Substitutions in a minibinder directed at a bacterial methyltransferase

The target is a bacterial type 11 methyltransferase, possibly a single domain of a larger protein. Its site comprises a β-sheet surface and neighbouring helices and loops. The binder, a 91-residue miniprotein, meets it mainly with its first helix and first strand. All structures and changes in binding described here are computed, not measured.

Target sequence: MDEMMRVLRPGGMIIIFETMGTGYETPNPPEFLKPYYDELVQEYGFSHKWIRTDYQFDNTLQAEQLTRFFFSDELADRVASRKLVQLPECAGVWWLQL

Starting binder sequence: DALDLMRQLAPKMLSAILELERDNDKDEVPAFVKKTNPNSPEHGVTLEFFATYDKKTDTISVAAADDAGMANAKTIDADDLDFDFVLDAIQ

Predicted structure:
Amino acid sequence: MDEMMRVLRPGGMIIIFETMGTGYETPNPPEFLKPYYDELVQEYGFSHKWIRTDYQFDNTLQAEQLTRFFFSDELADRVASRKLVQLPECAGVWWLQL
Amino acid sequence: DALDLMRQLAPKMLSAILELERDNDKDEVPAFVKKTNPNSPEHGVTLEFFATYDKKTDTISVAAADDAGMANAKTIDADDLDFDFVLDAIQ
């Protein structure tokens, strides 16, 4: 935050993208990120919204392997058992006009 | 790898950036953009860059979020902005 404020001055904008839940079709943010999101809005005054930014894979093997590598064994097992080639992703958008 | 995943998010992310910058009343809108993927701390990736919108020309200038990158910003028409351009600009 302080670093961003040093570079941007009145007239600039800060835009942050962060997950609000991988594998969910509507926001279900990870518990460890909720304090950070609360801080952005409550302490720094960021505006926020969310968008869908789903991952698309070429095949079910790729979907499982990449999901296990980047996200979790639990989510990868779900992807494999349901034979998914698309993984829902909810992305939060936070912005602050300076 | 991590960049391939970010590439899949990129169209929606860049569209959101342009929407926010174009809706601003100012002639020039500098923005610091940050995207973090902390789902796996060992594989987490952070992407940070400046994206400056020029309303008069409808262009975006992209630079790495450090002093050297800002000196070497690269400009593209806003309608042509894609993730490959961002990656090239921030190297």
């Amino acid at each position: 935050m302080d670093e961003m404020m040093r570079v941007l001055r009145p007239g600039g904008m800060i835009i942050i993208f962060e997950t609000m839940g991988t594998g969910y079709e509507t926001p279900n943010p990870p518990e460890f990120l909720k304090p950070y999101y609360d801080e952005l809005v409550q302490e720094y005054g960021f505006s926020h919204k969310w968008i869908r930014t789903d991952y698309q894979f070429d095949n079910t093997l790729q979907a499982e392997q990449l999901t296990r590598f980047f996200f979790s064994d639990e989510l990868a097992d779900r992807v494999a058992s349901r034979k998914l080639v698309q993984l829902p992703e909810c992305a939060g958008v936070w912005w602050l006009q300076l | 790898d991590a960049l391939d995943l970010m590439r899949q998010l990129a169209p929606k992310m860049l569209s959101a950036i342009l929407e926010l910058e174009r809706d601003n009343d100012k002639d020039e809108v500098p923005a610091f953009v940050k995207k973090t993927n902390p789902n796996s701390p060992e594989h987490g990736v952070t992407l940070e860059f400046f994206a400056t919108y020029d309303k008069k020309t409808d262009t975006i200038s992209v630079a790495a979020a450090d002093d050297a990158g800002m000196a070497n910003a690269k400009t593209i028409d806003a309608d042509d902005l894609d993730f490959d351009f961002v990656l090239d600009a921030i190297q």

Each design is built on and compared with the template, meaning the best design up to that point, initially the starting binder. Residues belong to the binder unless identified as the target's.

E19Y+N39L+F50W is predicted to render the binder less potent at binding the target. On the first helix, Y19 gives up the salt bridge from E19 to target K49 and finds no steady partner. On the first strand, L39 exchanges a hydrogen bond to target T22 for contact with target T19, P30 and F32. W50, on the second strand, stays against target V7 and L8 and reaches target R9. The lost polar pairings may outweigh the added surface, but the three effects cannot be separated.

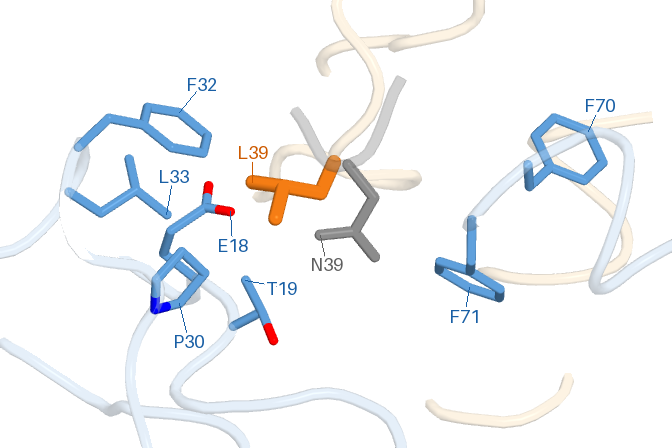
N39L near target T19, P30 and F32, with the old side chain gray, the new one orange and target residues blue. Here and below, any dashes link polar atoms that lie close in one sampled model; some don't hold up in repeat predictions, and the text doesn't count them.

With Q8N+L20H+P38D, the binder is predicted to bind far more loosely, and no reliable complex emerges. In the template, helix residue Q8 hydrogen bonds to the backbone of target Q56, L20 rests on target I15 and W95, and strand residue P38 lies against target F32 and L33. Shortening the first side chain and making the other two polar could disturb all three patches.

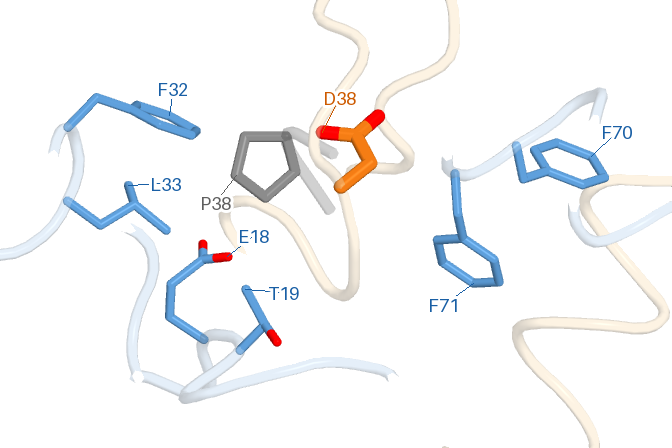
P38D laid onto the template's pose, near target F32 and L33.

The modelled complex with L9D+K12M+K34R is less tight than that with the template. Helix residue L9 covers target T53 and Y55, whereas the short, charged D9 touches only T53, a plausible source of the decline. M12 preserves the contact of K12 with target T53. R34 keeps the backbone hydrogen bonds to target I15 and F17 and adds a bond to target Y36, but N39 and H43 lose their hydrogen bonds.

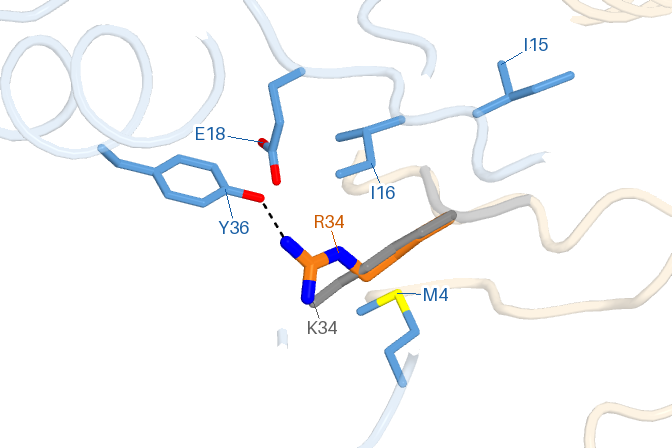
K34R with target I15, I16 and Y36.

K12F+L20K+K35W leaves the predicted hold on the target about as it was. F12 moves from target T53 onto target F17, I51, A91 and V93, a nonpolar patch suited to a ring. K20 still lies along target I15 and W95 but brings its positive charge close to target K49, and W35 meets target F17 as K35 does. Added burial and charge repulsion may cancel.

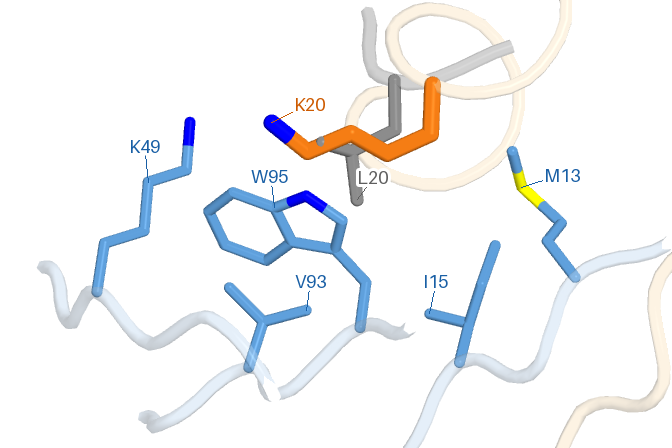
L20K with target M13, I15, K49 and W95.

The computed binding of L5M+N24Y parallels that of the template. Early in the helix, M5 occupies the same aromatic cluster as L5, formed by target Y55, F57, F70 and F71, and extends to target L66. Loop residue Y24 trades a hydrogen bond with target Q97 for one with the backbone of target G11. Both look like even exchanges.

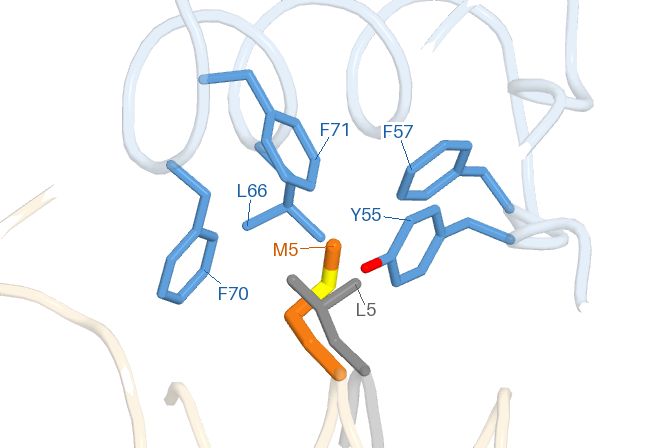
L5M among target Y55, F57, L66, F70 and F71.

For M13K+A31L, the predicted direction of binding is steeply downward, and the binder cannot be placed with confidence. In the template, helix residue M13 lies on target F17, and A31 faces target M13 and I15 where the binder's strand pairs with the target's sheet. A charge at the former position or extra bulk at the latter could disrupt this closely fitted centre.

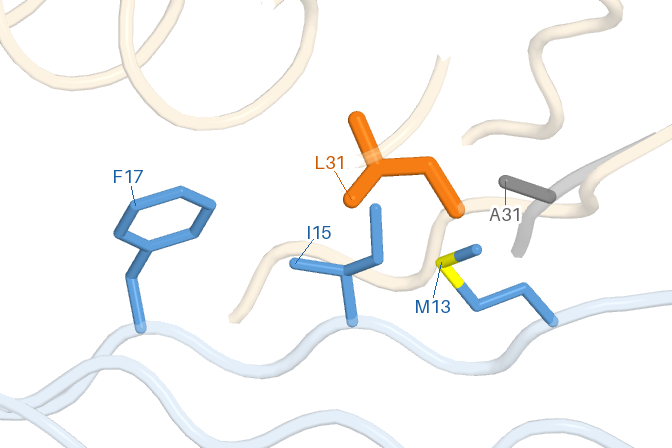
A31L laid onto the template's pose, near target M13, I15 and F17.

L5F+N24S renders the binder less potent in the prediction. F5 touches the same target residues as M5 did, but Q8, a helical turn away, loses its side-on contact with target Q56. S24 only grazes target Q97, without the hydrogen bond of N24. A rigid ring may fit the aromatic cluster less easily than a flexible chain, or serine may simply be too short.

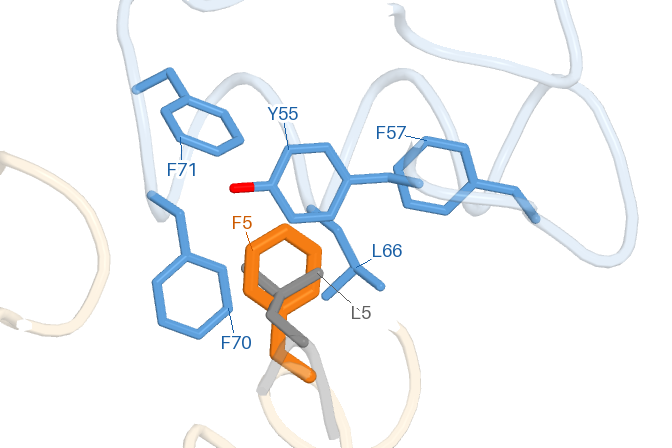
L5F among target Y55, F57, L66, F70 and F71.

With K26R+P30K+K35M, the binder is expected to bind more tightly, and this design becomes the template. Loop residue R26 still touches target G11, and M35 still meets target F17. K30 keeps the backbone bond to target M13 while its side-chain contact moves from target G12 to L8. Removing proline may relax the start of the paired strand, and methionine suits an aromatic neighbour, though neither effect is isolated. Elsewhere, K12 and N37 gain hydrogen bonds to target R52 and Y55, while N39 and H43 lose theirs to target T22 and F69.

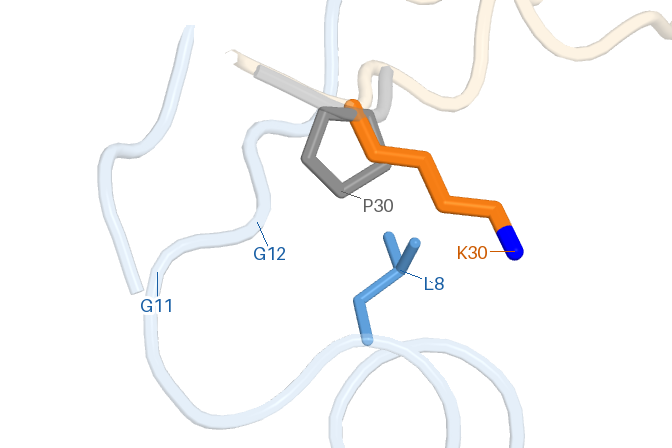
P30K with target L8, G11 and G12.

The complex with Q8W+M13I+F32E is predicted to be much less tight than that with the new template. W8 retains the bond to target Q56 and spreads over target Y55, F57, Q62 and L66, and I13 still meets target F17. E32 keeps the strand pairing but loses target M4 and sets a carboxylate beside target L8. That charge in a nonpolar setting, or a β-branched residue at helix position 13, may cost more than the tryptophan offers.

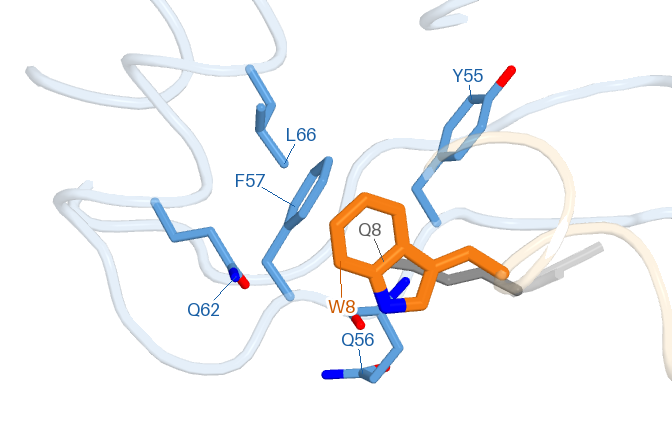
Q8W with target Y55, Q56, F57, Q62 and L66.

K30Q+F32L leaves the modelled hold essentially unchanged. Q30 adds a hydrogen bond to the backbone of target R9, which also forms a salt bridge with binder E28. The smaller L32 keeps target M4 but lets go of target L8. The strand pairing persists, and an aromatic ring appears dispensable at position 32.

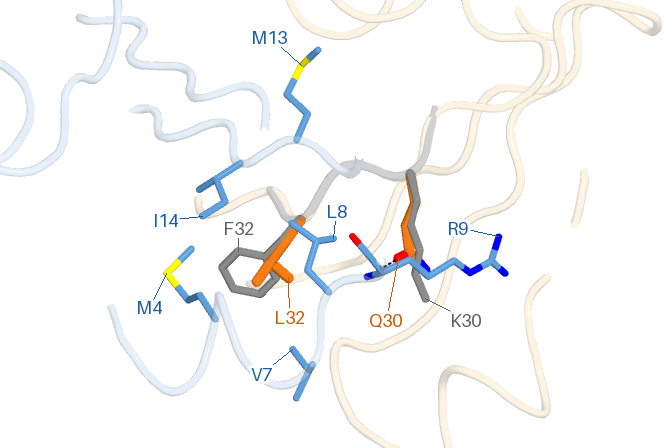
K30Q+F32L with target M4, L8, R9 and M13.

The predicted binding of M13Y+V33Q+K34F falls far below that of the template, with no dependable placement on the target. The template's M13 and V33 converge on target F17 from helix and strand, while K34 pairs with the target's backbone. A bulky tyrosine and a polar glutamine may both be hard to accommodate there, and a contribution from F34 is not excluded.

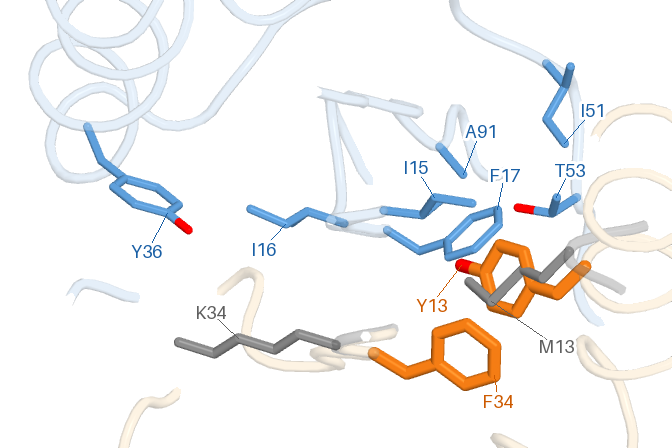
M13Y and K34F with target I15, I16, F17 and Y36.

For M13L+V33W, computed binding moves sharply downward. Both new residues are nonpolar and still touch target F17, with L13 also reaching target T53, but W33 loses the contact of V33 with target I15. The binder shifts, parting A16 from target F17 and A31 from target M13. This suggests that shape matters here as well as hydrophobicity, with tryptophan probably too large.

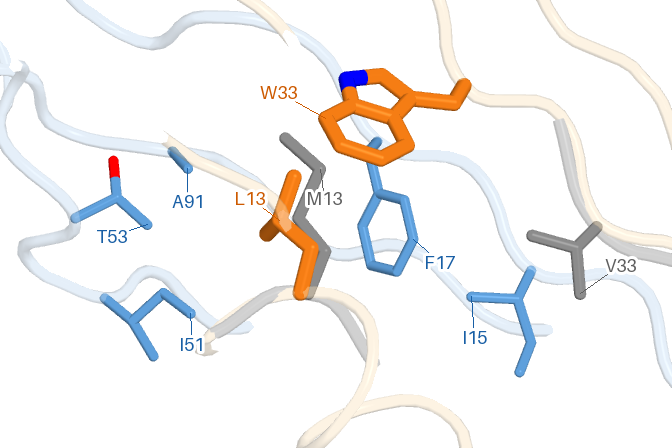
M13L+V33W with target I15, F17 and T53.

E19D+L20Q+N39S is predicted to make the binder neither more nor less potent. The shorter D19 loses the salt bridge to target K49. Q20 leaves target I15 but hydrogen bonds to target W95, and S39 preserves the bond that N39 makes to target E18 in this template. The salt bridge therefore seems dispensable, at least in this combination.

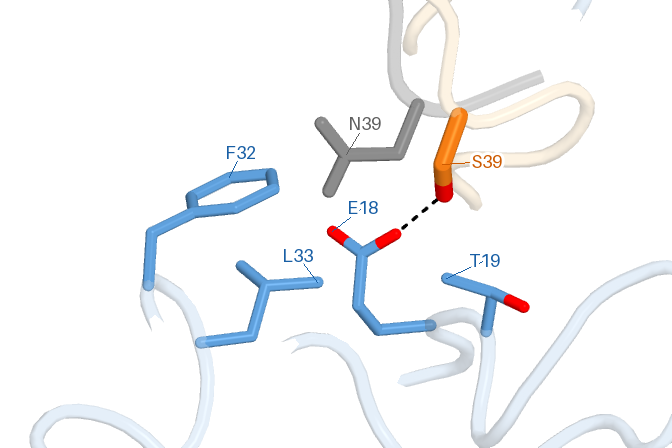
N39S with target E18, T19, F32 and L33.

With K30Q+F32Y, the binder is expected to bind much as the template does. Q30 lies against target R9 instead of L8, and Y32, like L32, keeps target M4 but not L8. Their backbone bonds are intact. Since both designs share Q30, tyrosine and leucine appear about equivalent at position 32.

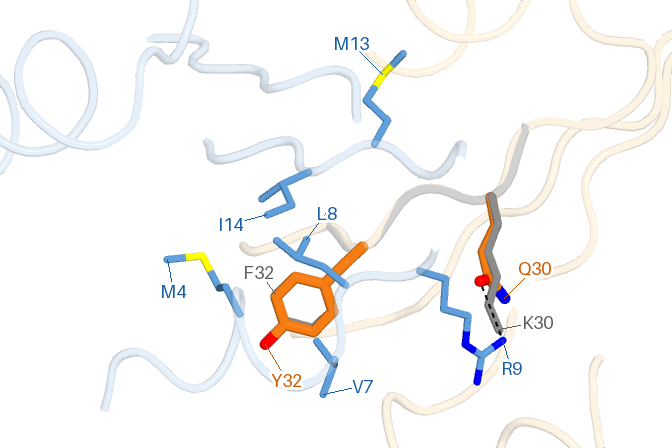
K30Q+F32Y with target M4, L8, R9 and M13.

The complex with L5A+L20N+F32I is predicted to be far less tight, and its arrangement is uncertain. Alanine would largely vacate the space that L5 fills against target Y55, F57 and F70. Asparagine offers target I15 and W95 less nonpolar surface, and isoleucine changes the shape facing target M4 and L8. Positions 20 and 32 accept several other residues, which makes L5A a suspect, although cumulative damage is also plausible.

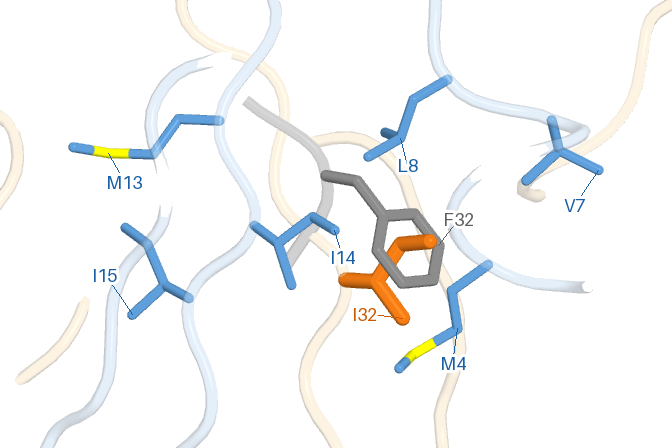
F32I near target M4, V7 and L8.

D1G+L9K leaves the predicted hold tighter, and both substitutions pass into the template. The terminal residue only brushes target F70, before and after. K9 lays its hydrocarbon stem along target T53 and Y55, as leucine does, and its charged tip forms a salt bridge with target E89. This is the likelier source of the gain, and it agrees with the decline of the design bearing the oppositely charged D9.

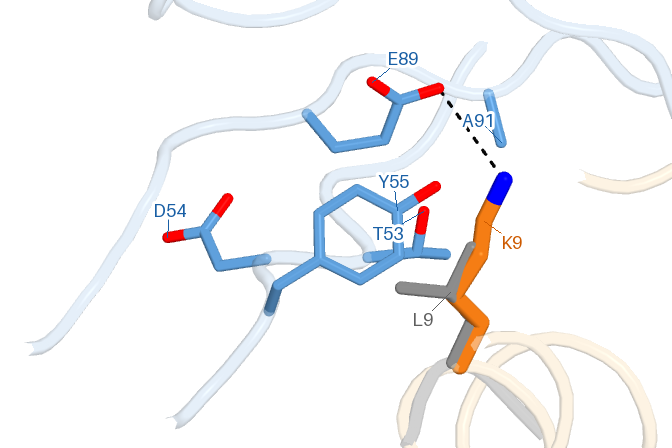
L9K with target T53, Y55 and E89.

The modelled binding of A16W+K30F underperforms that of the template. Helix residue A16 touches only target F17, whereas W16 also reaches target K49, V93 and W95. F30 stays on target L8 and adds target R9. However, E19 loses its salt bridge and A31 parts from target I15, so the large rings may gain surface at the expense of the surrounding fit.

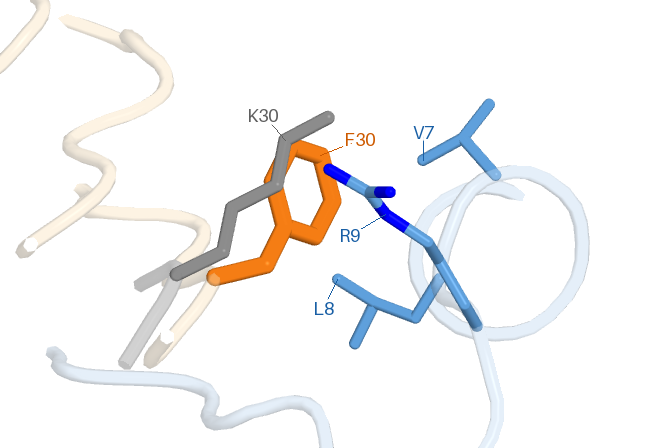
K30F with target V7, L8 and R9.

For L20Y+K30V+M70I, the predicted direction is downward. Y20 adds target M13 and V93 to the contacts of leucine, and V30 keeps both target L8 and the strand pairing. Loop residue I70 loses only a glancing contact with target V7, and N39 parts from target L33. The contacts do not clearly explain this decline.

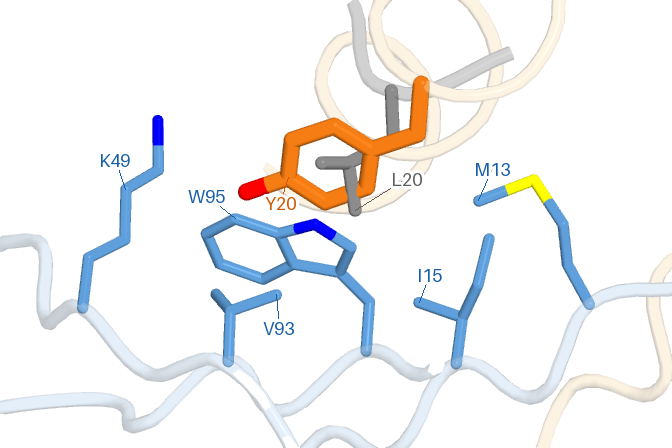
L20Y with target M13, I15, V93 and W95.

P38V+N39L is predicted to render the binder more potent and is carried forward. At the end of the first strand, the two positions exchange partners. In the current template, P38 lies on target F70 and F71, while N39 sits among target E18, F32 and L33. Now V38 takes the latter site, with a backbone hydrogen bond to target E18, and L39 covers the two phenylalanines. T36 also gains hydrogen bonds to target F17 and E18. Replacing proline frees a backbone amide and probably lets the pairing extend, giving each nonpolar patch a nonpolar partner. N39L also occurs in the first, weaker design, so any benefit from it may depend on V38.

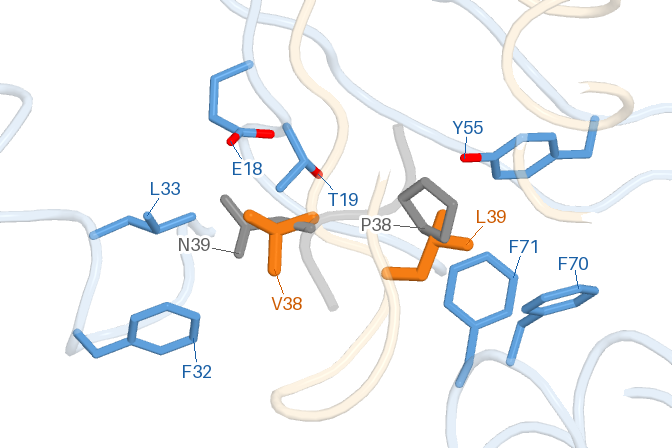
P38V+N39L with target E18, F32, L33, F70 and F71.

This is the best design overall. It carries D1G+L9K+K26R+P30K+K35M+P38V+N39L and is predicted to bind far better than the starting binder, with a confidently modelled interface.

Final binder sequence: GALDLMRQKAPKMLSAILELERDNDRDEVKAFVKMTNVLSPEHGVTLEFFATYDKKTDTISVAAADDAGMANAKTIDADDLDFDFVLDAIQ

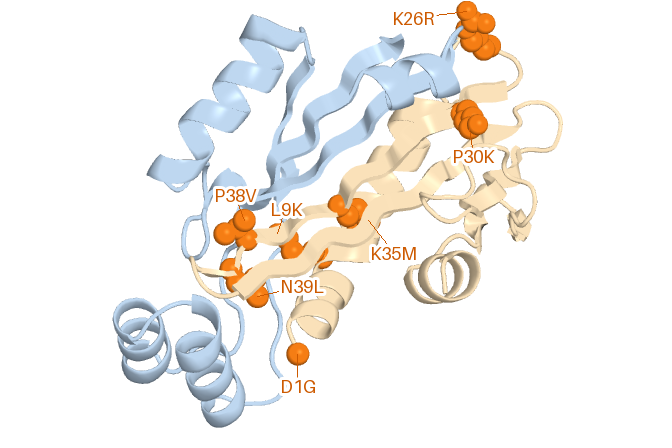
The final complex, with the target pale blue, the binder pale orange and side chains that differ from the start as orange spheres.

The predictions favor a binder whose strand, from position 30 to 38, pairs with the target's sheet from M13 to E18, with proline absent from both ends. Around target I15 and F17, they favor modest nonpolar side chains, namely M13, A16, I17, A31 and V33. Every design altering position 13, 31 or 33 fares far worse, although none changes one alone. Leucine or methionine suits position 5 in the target's aromatic cluster, lysine at 9 complements target E89, and V38 and L39 together suit the patches at target F32 and L33 and at target F70 and F71. Position 32 accepts phenylalanine, leucine or tyrosine, and position 20 tolerates lysine or glutamine in place of leucine. The predictions argue against acidic residues at 9, 32 or 38, alanine at 5, and charge or bulk near the centre of the interface, where touching more of the target does not reliably improve computed binding.